The target was the YjcQ protein from Coriobacteriia.

Target sequence: MARDDMHVIMYTILKYLYECLKSGIDPDPLKFSAEALGINERYWTAIVADLANRGYIRGVVVVHKPSGDVVQVVNPSVTIEGVEFMMENSMMQKALDFVKEAKSAIPFV

Starting nanobody, numbered sequentially along the chain: QLQLVESGGGLVQAGGSMRLSCAASRNIFGYIMGWHRQAPGKQRELVAKILVDVTAYADSVKGRFTISRDNTKNTVYLQMNSLKVEDTAVYYCAALRIVTREDYWGQGTQVTVSS

Predicted starting complex, target first:
Amino acid sequence: MARDDMHVIMYTILKYLYECLKSGIDPDPLKFSAEALGINERYWTAIVADLANRGYIRGVVVVHKPSGDVVQVVNPSVTIEGVEFMMENSMMQKALDFVKEAKSAIPFV
Amino acid sequence: QLQLVESGGGLVQAGGSMRLSCAASRNIFGYIMGWHRQAPGKQRELVAKILVDVTAYADSVKGRFTISRDNTKNTVYLQMNSLKVEDTAVYYCAALRIVTREDYWGQGTQVTVSS
Repeated sequence: MARDDMHVIMYTILKYLYECLKSGIDPDPLKFSAEALGINERYWTAIVADLANRGYIRGVVVVHKPSGDVVQVVNPSVTIEGVEFMMENSMMQKALDFVKEAKSAIPFV
Repeated sequence: QLQLVESGGGLVQAGGSMRLSCAASRNIFGYIMGWHRQAPGKQRELVAKILVDVTAYADSVKGRFTISRDNTKNTVYLQMNSLKVEDTAVYYCAALRIVTREDYWGQGTQVTVSS
């Protein structure tokens, strides 16, 4: 399987929203914008729309336009299903393995 | 594009503590952030890395060093406790962009541990 950065990005979004929920803090949509995540807008839109369609997040409106889908983030929150997905999905945990790997002799390259 | 500036280094006695900071010029959510160090005459080595809340450490620093990030700022920290002379090195902040694998490096900050 190719490197699965999609699940890493999904984890980042879900984890941020979950931490906000636990702390009683309103999420800031700019924290997980395409720019913040370092990805292009089309990729970001696909990920966020998929999370919403699967019921993992709420407070996101998908607007279908002739030029492509646009995602509006109004009052985002993670759902119980989203939390369970984040914590239990084997593909997500596998995609995070490279962060957990401690390879002290090799710098980031 | 992404600029990283380290601060907090200096001289400290063995057994002491020090906190390094790395300020990023933009949001770092899509990046694996890390601290590396290079002692004189040695190769640069990974010290710690973090993605959101997932962390990893070199064996030589486990239990003594803690990497963290401030969710309200574009800043990553390295808390260094129980410092040893062997920890003397230039410490570099680094970022790896998840999607492209591009890496970015700060200028480094000197940490000197005296006996």

Every structure and outcome below was a computational prediction, and none came from an experiment.

The first variant carried V99A in the binder's CDR3, where Val99 had rested against target Ile39. The replacement was computed to be favorable. Ala99 only grazed target Asp5, Gly38 and Ile39, while binder Leu46 gained a contact with target Ala105. The smaller side chain may have let the binder settle more comfortably, and V99A was carried forward.

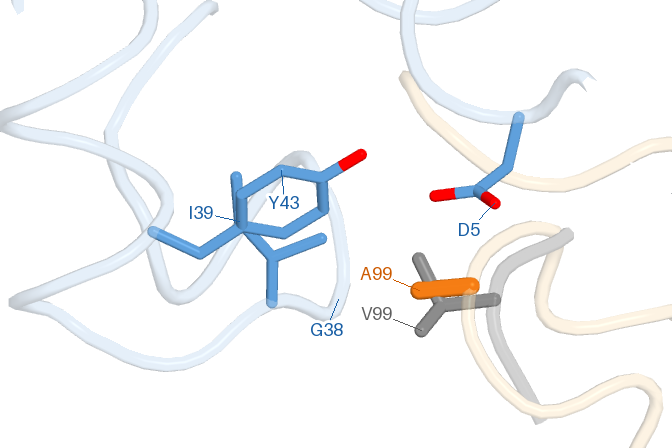
V99A, with the old side chain in gray, the new one in orange, and target Asp5, Gly38, Ile39 and Tyr43 in blue. The close-ups each come from a single predicted structure, whose polar contacts are dashed; the text goes by what most predictions agree on, which may be fewer bonds.

L51M in CDR2 was paired with E102L in CDR3. Binder Leu51 had packed against target Val99, whereas Glu102 had no consistent partner on the target. The pair was computed to be strongly unfavorable, and the binder could no longer be placed reliably. Flexible methionine may have fitted less well than branched leucine, or losing the glutamate may have disturbed CDR3.

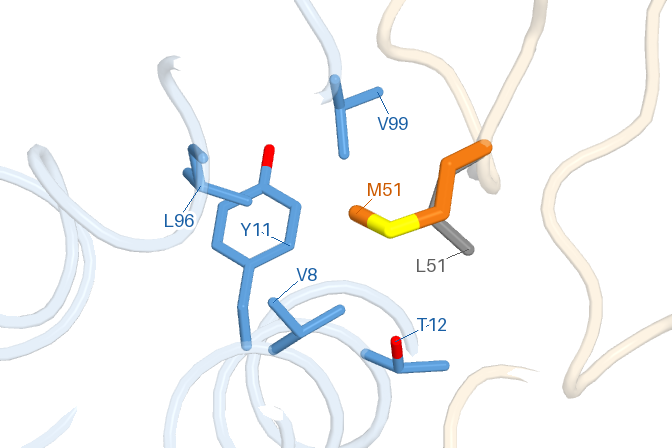
L51M among target Val8, Tyr11, Thr12, Leu96 and Val99.

Another variant combined V54L and A95L. In CDR2, Val54 had lain against target Tyr11 and Lys100, and in CDR3, Ala95 had just reached target Ile106. Relative to the best design so far, this was computed to be unfavorable. The binder shifted, neither leucine held a steady contact, and packing against target Val99, Ala105 and Gly38 was lost. One or both sites probably lacked room for a longer side chain.

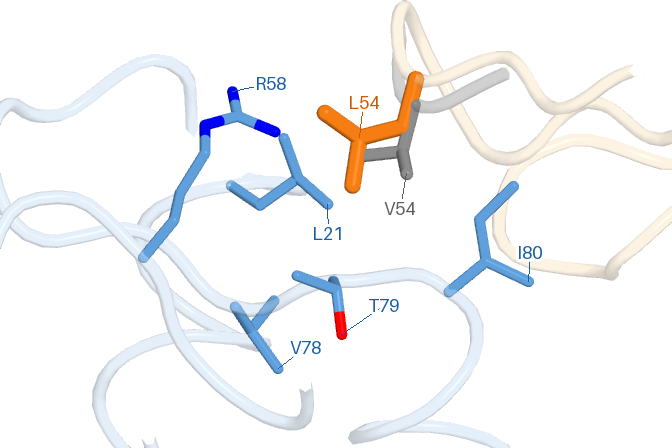
V54L, with the old binder laid onto the new pose, near target Leu21, Arg58, Val78, Thr79 and Ile80.

K49V replaced a CDR2 lysine that had hydrogen bonded to the backbone of target Val99, Glu101 and Ser104. The computed effect was unfavorable. Val49 touched target Val99, but the binder adopted a different pose. Lysine can offer its amine to several backbone carbonyls at once, and a short nonpolar side chain presumably could not supply that anchoring.

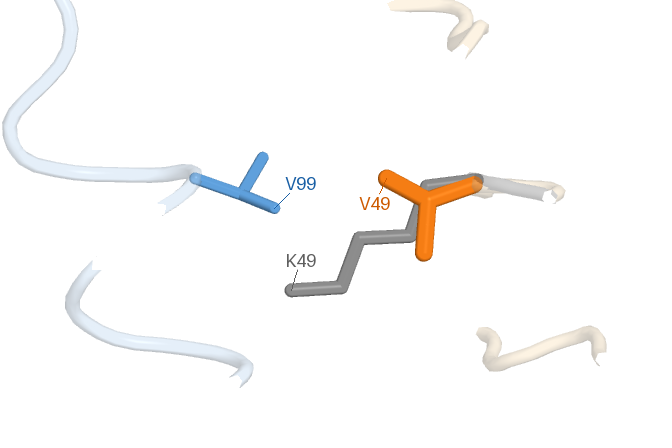
K49V beside target Val99, with the old binder laid onto the new pose.

K49G removed the side chain at the same binder position, and with it the amine that had reached the target backbone. It was computed to be unfavorable, and no dependable pose emerged. As both valine and glycine fell short, the reach and hydrogen bonding of lysine were the likely reasons it suited this site.

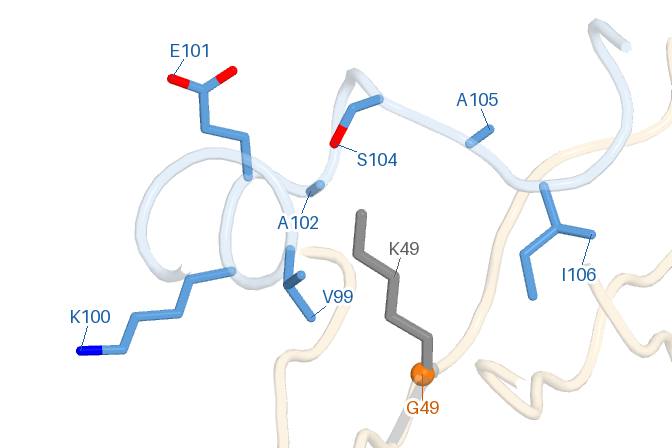
K49G laid onto the earlier pose, alongside target Val99, Lys100, Glu101, Ala102 and Ser104.

A95Y put an aromatic ring at the base of CDR3, where alanine had made only glancing contact with target Ile106. This single replacement was computed to be highly unfavorable. The binder's placement became uncertain, so contacts could not explain the result. Tyrosine may have crowded the nanobody's own structure and displaced the loop.

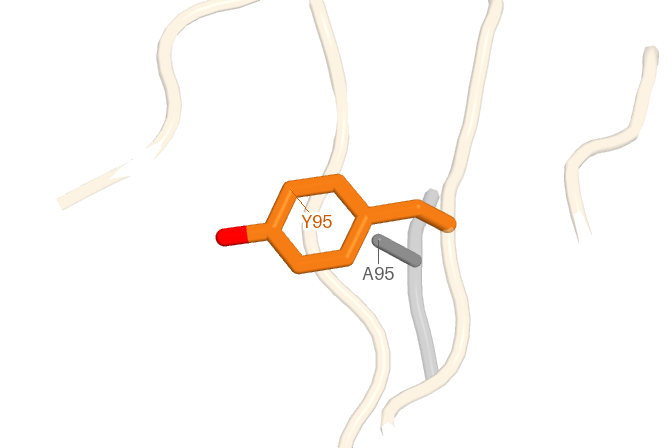
A95Y in the binder, with no target residue close enough to be drawn.

D53L and I98W were tried together. Asp53 in CDR2 had hydrogen bonded to target Tyr11 and formed a salt bridge with target Lys15, while Ile98 in CDR3 had leaned on target Asp5 and Val8. The variant was computed to be far less favorable than the best design so far, and it had no reliable pose. Leucine could make neither of the aspartate's polar interactions, and tryptophan may have been too broad for the helix surface. Either could have caused the loss.

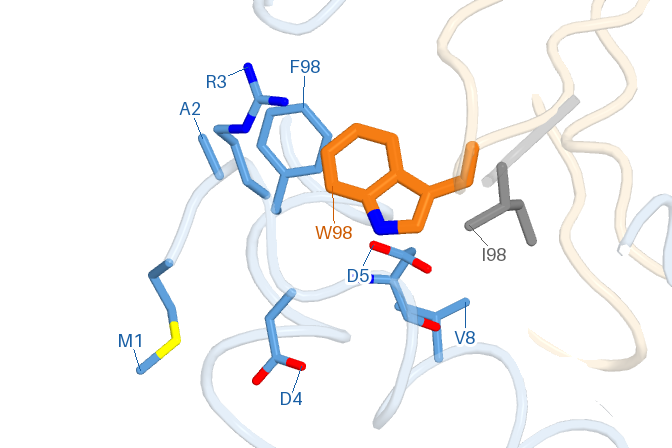
I98W laid onto the earlier pose, near target Met1, Ala2, Arg3, Asp5, Val8 and Phe98.

A95W and R101W introduced two tryptophans into CDR3. Binder Ala95 had brushed target Ile106, and binder Arg101 had lightly touched target Ala2 and Arg3. The outcome was computed to be strongly unfavorable, with the arrangement of the complex left unresolved. Bulk at position 95 was a plausible cause given A95Y, although R101W may have added a cost of its own.

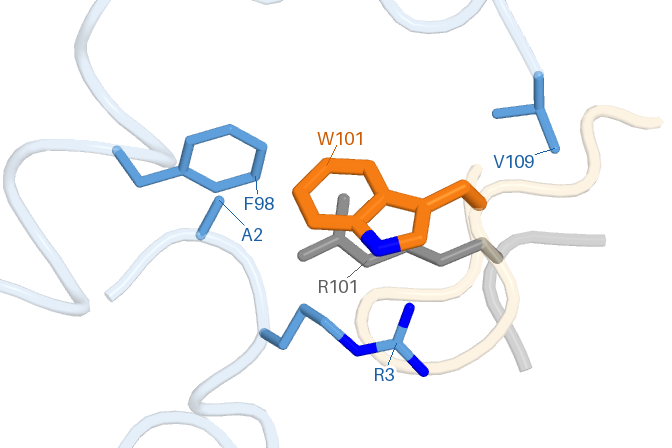
R101W laid onto the earlier pose, with target Ala2, Arg3, Phe98 and Val109.

In CDR2, L51Y and V54F exchanged aliphatic side chains for aromatic ones. Leu51 had contacted target Val99, and Val54 had contacted target Tyr11 and Lys100. Together the replacements were computed to be very unfavorable, and the predicted pose could not be trusted. Two rings so close together probably exceeded the space between CDR2 and the target helices.

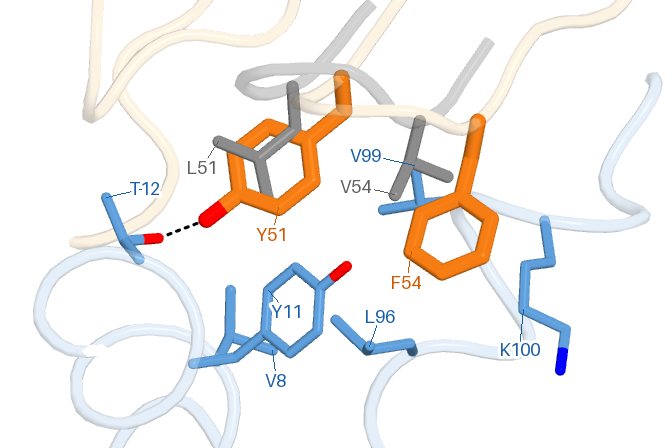
L51Y and V54F with target Val8, Tyr11, Thr12, Leu96, Val99 and Lys100.

F29H altered a CDR1 phenylalanine that had sat against target Thr12 and Tyr16. This was computed to be unfavorable. His29 kept the Tyr16 contact, packed against target Lys31 and hydrogen bonded to its backbone, but no longer rested on Thr12. The new polar bond apparently did not make up for the lost nonpolar packing.

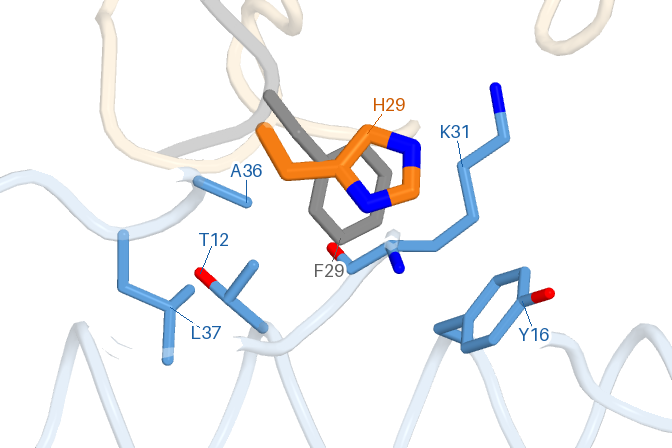
F29H surrounded by target Thr12, Tyr16, Lys31, Ala36 and Leu37.

R26E and F29Y both fell in CDR1, where Arg26 had skimmed target Glu35 and Phe29 had covered target Thr12 and Tyr16. Their joint effect was computed to be unfavorable. Glu26 found no steady partner, and Tyr29 packed against target Tyr16 and Lys31, leaving Thr12. Binder His36 gained a contact with target Phe108, but binder Leu46 lost target Ala105, and binder Arg97 lost its hydrogen bond to target Gly38. Repulsion from Glu35 may have contributed, as may a polar group at position 29, since tyrosine changed partners much as histidine had.

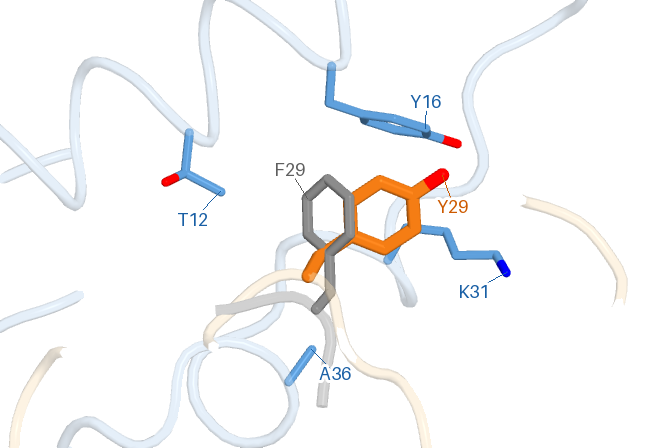
F29Y next to target Thr12, Tyr16, Lys31 and Ala36.

Y31L in CDR1 came with V52Q in CDR2. Tyr31 had lain over target Gly38, and Val52 had fitted against target Thr12 and Lys15. The combination was computed to be unfavorable by a wide margin and yielded no convincing pose. Leucine may have covered the glycine backbone less well than a flat ring, and glutamine may have been too long or too polar for the valine's site.

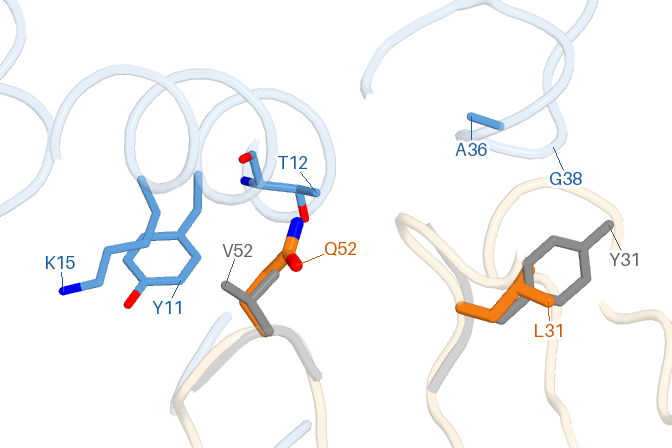
V52Q and Y31L laid onto the earlier pose, with target Tyr11, Thr12, Lys15, Ala36 and Gly38.

I28F in CDR1 was combined with D103Y in CDR3. Ile28 had been in faint contact with target Ala36, and Asp103 had rested on target Val109. This variant was computed to be favorable. Phe28 still only grazed Ala36, whereas Tyr103 packed against target Pro107. Binder Phe29 also gained target Phe32, and binder Leu46 lost target Ala105. Aromatic rings often stack well on proline, which could explain the gain, but neither replacement was tested alone. Both joined V99A in the best design so far.

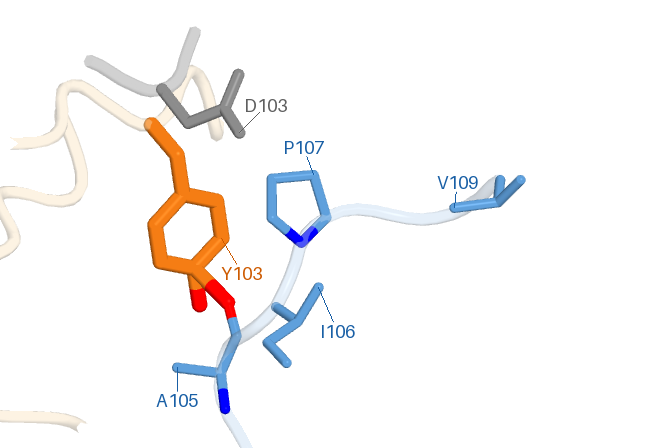
D103Y beside target Ala105, Ile106, Pro107 and Val109.

V52L lengthened the CDR2 side chain that had met target Thr12 and Lys15. The change was computed to be unfavorable. Leu52 kept both partners and binder Phe29 gained target Leu37, but neighboring binder Asp53 lost its hydrogen bond to target Tyr11 and its packing against Lys15. The bond from the backbone of binder Asn71 to target Lys31 also disappeared. One extra carbon seemed enough to push nearby polar contacts out of alignment.

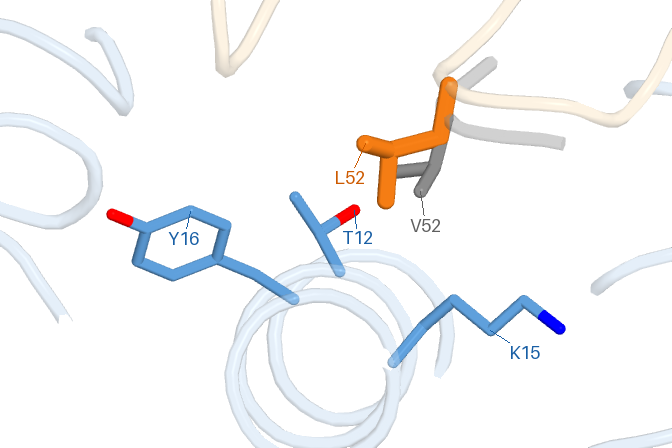
V52L against target Thr12, Lys15 and Tyr16.

F29L in CDR1 was tried with A56V in CDR2. By then Phe29 contacted target Thr12, Tyr16, Phe32 and Ala36, with a backbone hydrogen bond to Ala36, and Ala56 touched target Lys100. The pair was computed to be strongly favorable. Leu29 kept the backbone bond and packed against target Thr12, Tyr16, Phe32 and Leu37, while Val56 reached target Ala102 as well as Lys100. Binder Asn27 gained hydrogen bonds to target Lys31 and the Leu30 backbone, although binder Leu46 lost target Ala102, and binder Lys49 lost a bond to target Phe98 and packing against target Val99. Leucine may have nestled better than a ring while staying nonpolar, and valine may have filled spare room, but their shares could not be separated. Both were carried forward.

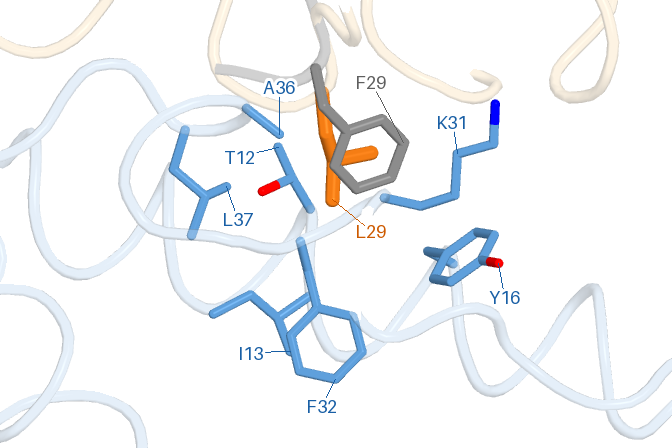
F29L among target Thr12, Ile13, Tyr16, Lys31, Phe32, Ala36 and Leu37.

R97Q and Y103W were both CDR3 replacements. Arg97 had packed against target Gly38 and bonded to its backbone, and Tyr103 had lain on target Pro107 while bonding to the backbone of target Ala105. The variant was computed to be roughly neutral and was not kept. Gln97 reproduced both Gly38 interactions, which suggested that they did not need a positive charge. Trp103 stayed on Pro107 without the Ala105 bond. Elsewhere, binder Ile98 gained target Ile9 and binder Arg101 lost target Phe98, so gains and losses may have cancelled.

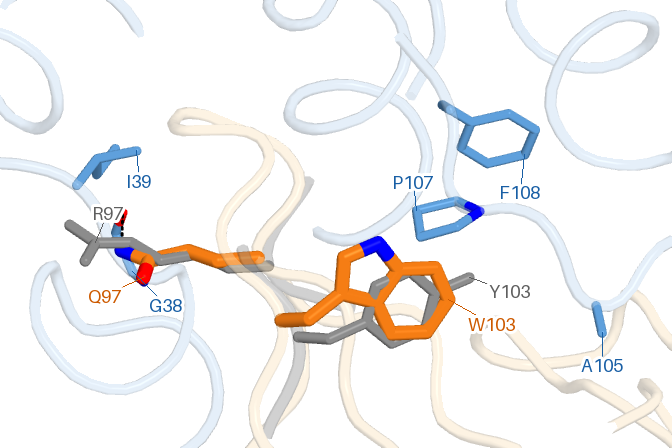
Y103W and R97Q with target Gly38, Ile39, Ala105, Pro107 and Phe108.

The best design overall carried I28F, F29L, A56V, V99A and D103Y. It was computed to be far more favorable than the starting nanobody, and its interface was predicted with confidence.

Final sequence: QLQLVESGGGLVQAGGSMRLSCAASRNFLGYIMGWHRQAPGKQRELVAKILVDVTVYADSVKGRFTISRDNTKNTVYLQMNSLKVEDTAVYYCAALRIATREYYWGQGTQVTVSS

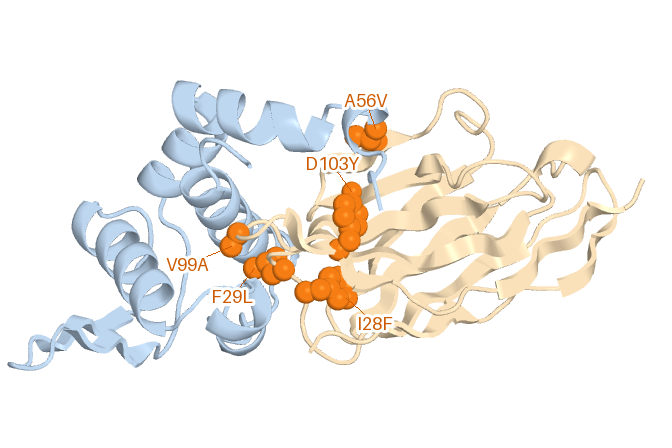
The whole final complex, with the target in pale blue, the binder in pale orange and the side chains that differ from the start as orange spheres.

Against this target, the predictions favored compact nonpolar side chains on the helices. Binder Leu29 occupied the patch formed by target Thr12, Tyr16, Phe32 and Leu37, while binder Leu51, Val52, Val54 and Val56 covered target Tyr11, Thr12, Lys15, Val99, Lys100 and Ala102. Around that packing they favored well-placed polar groups: binder Lys49 reaching the backbone of target Val99 and Glu101, binder Asp53 pairing with target Tyr11 and Lys15, and CDR1 hydrogen bonding to target Leu30, Lys31 and Ala36. In CDR3, the preferred pattern was alanine at 95 and 99, a hydrogen bond donor at 97 for target Gly38, isoleucine at 98, and an aromatic ring at 103 against target Pro107.

The predictions disfavored removing the lysine at binder position 49, lengthening the valine at 52, adding bulk at 95 and placing a polar ring at 29. Larger side chains at 51, 54 and 98 and the loss of Asp53 also accompanied unfavorable outcomes, though that evidence, like the support for Phe28, Leu29, Val56 and Tyr103, came only from paired replacements.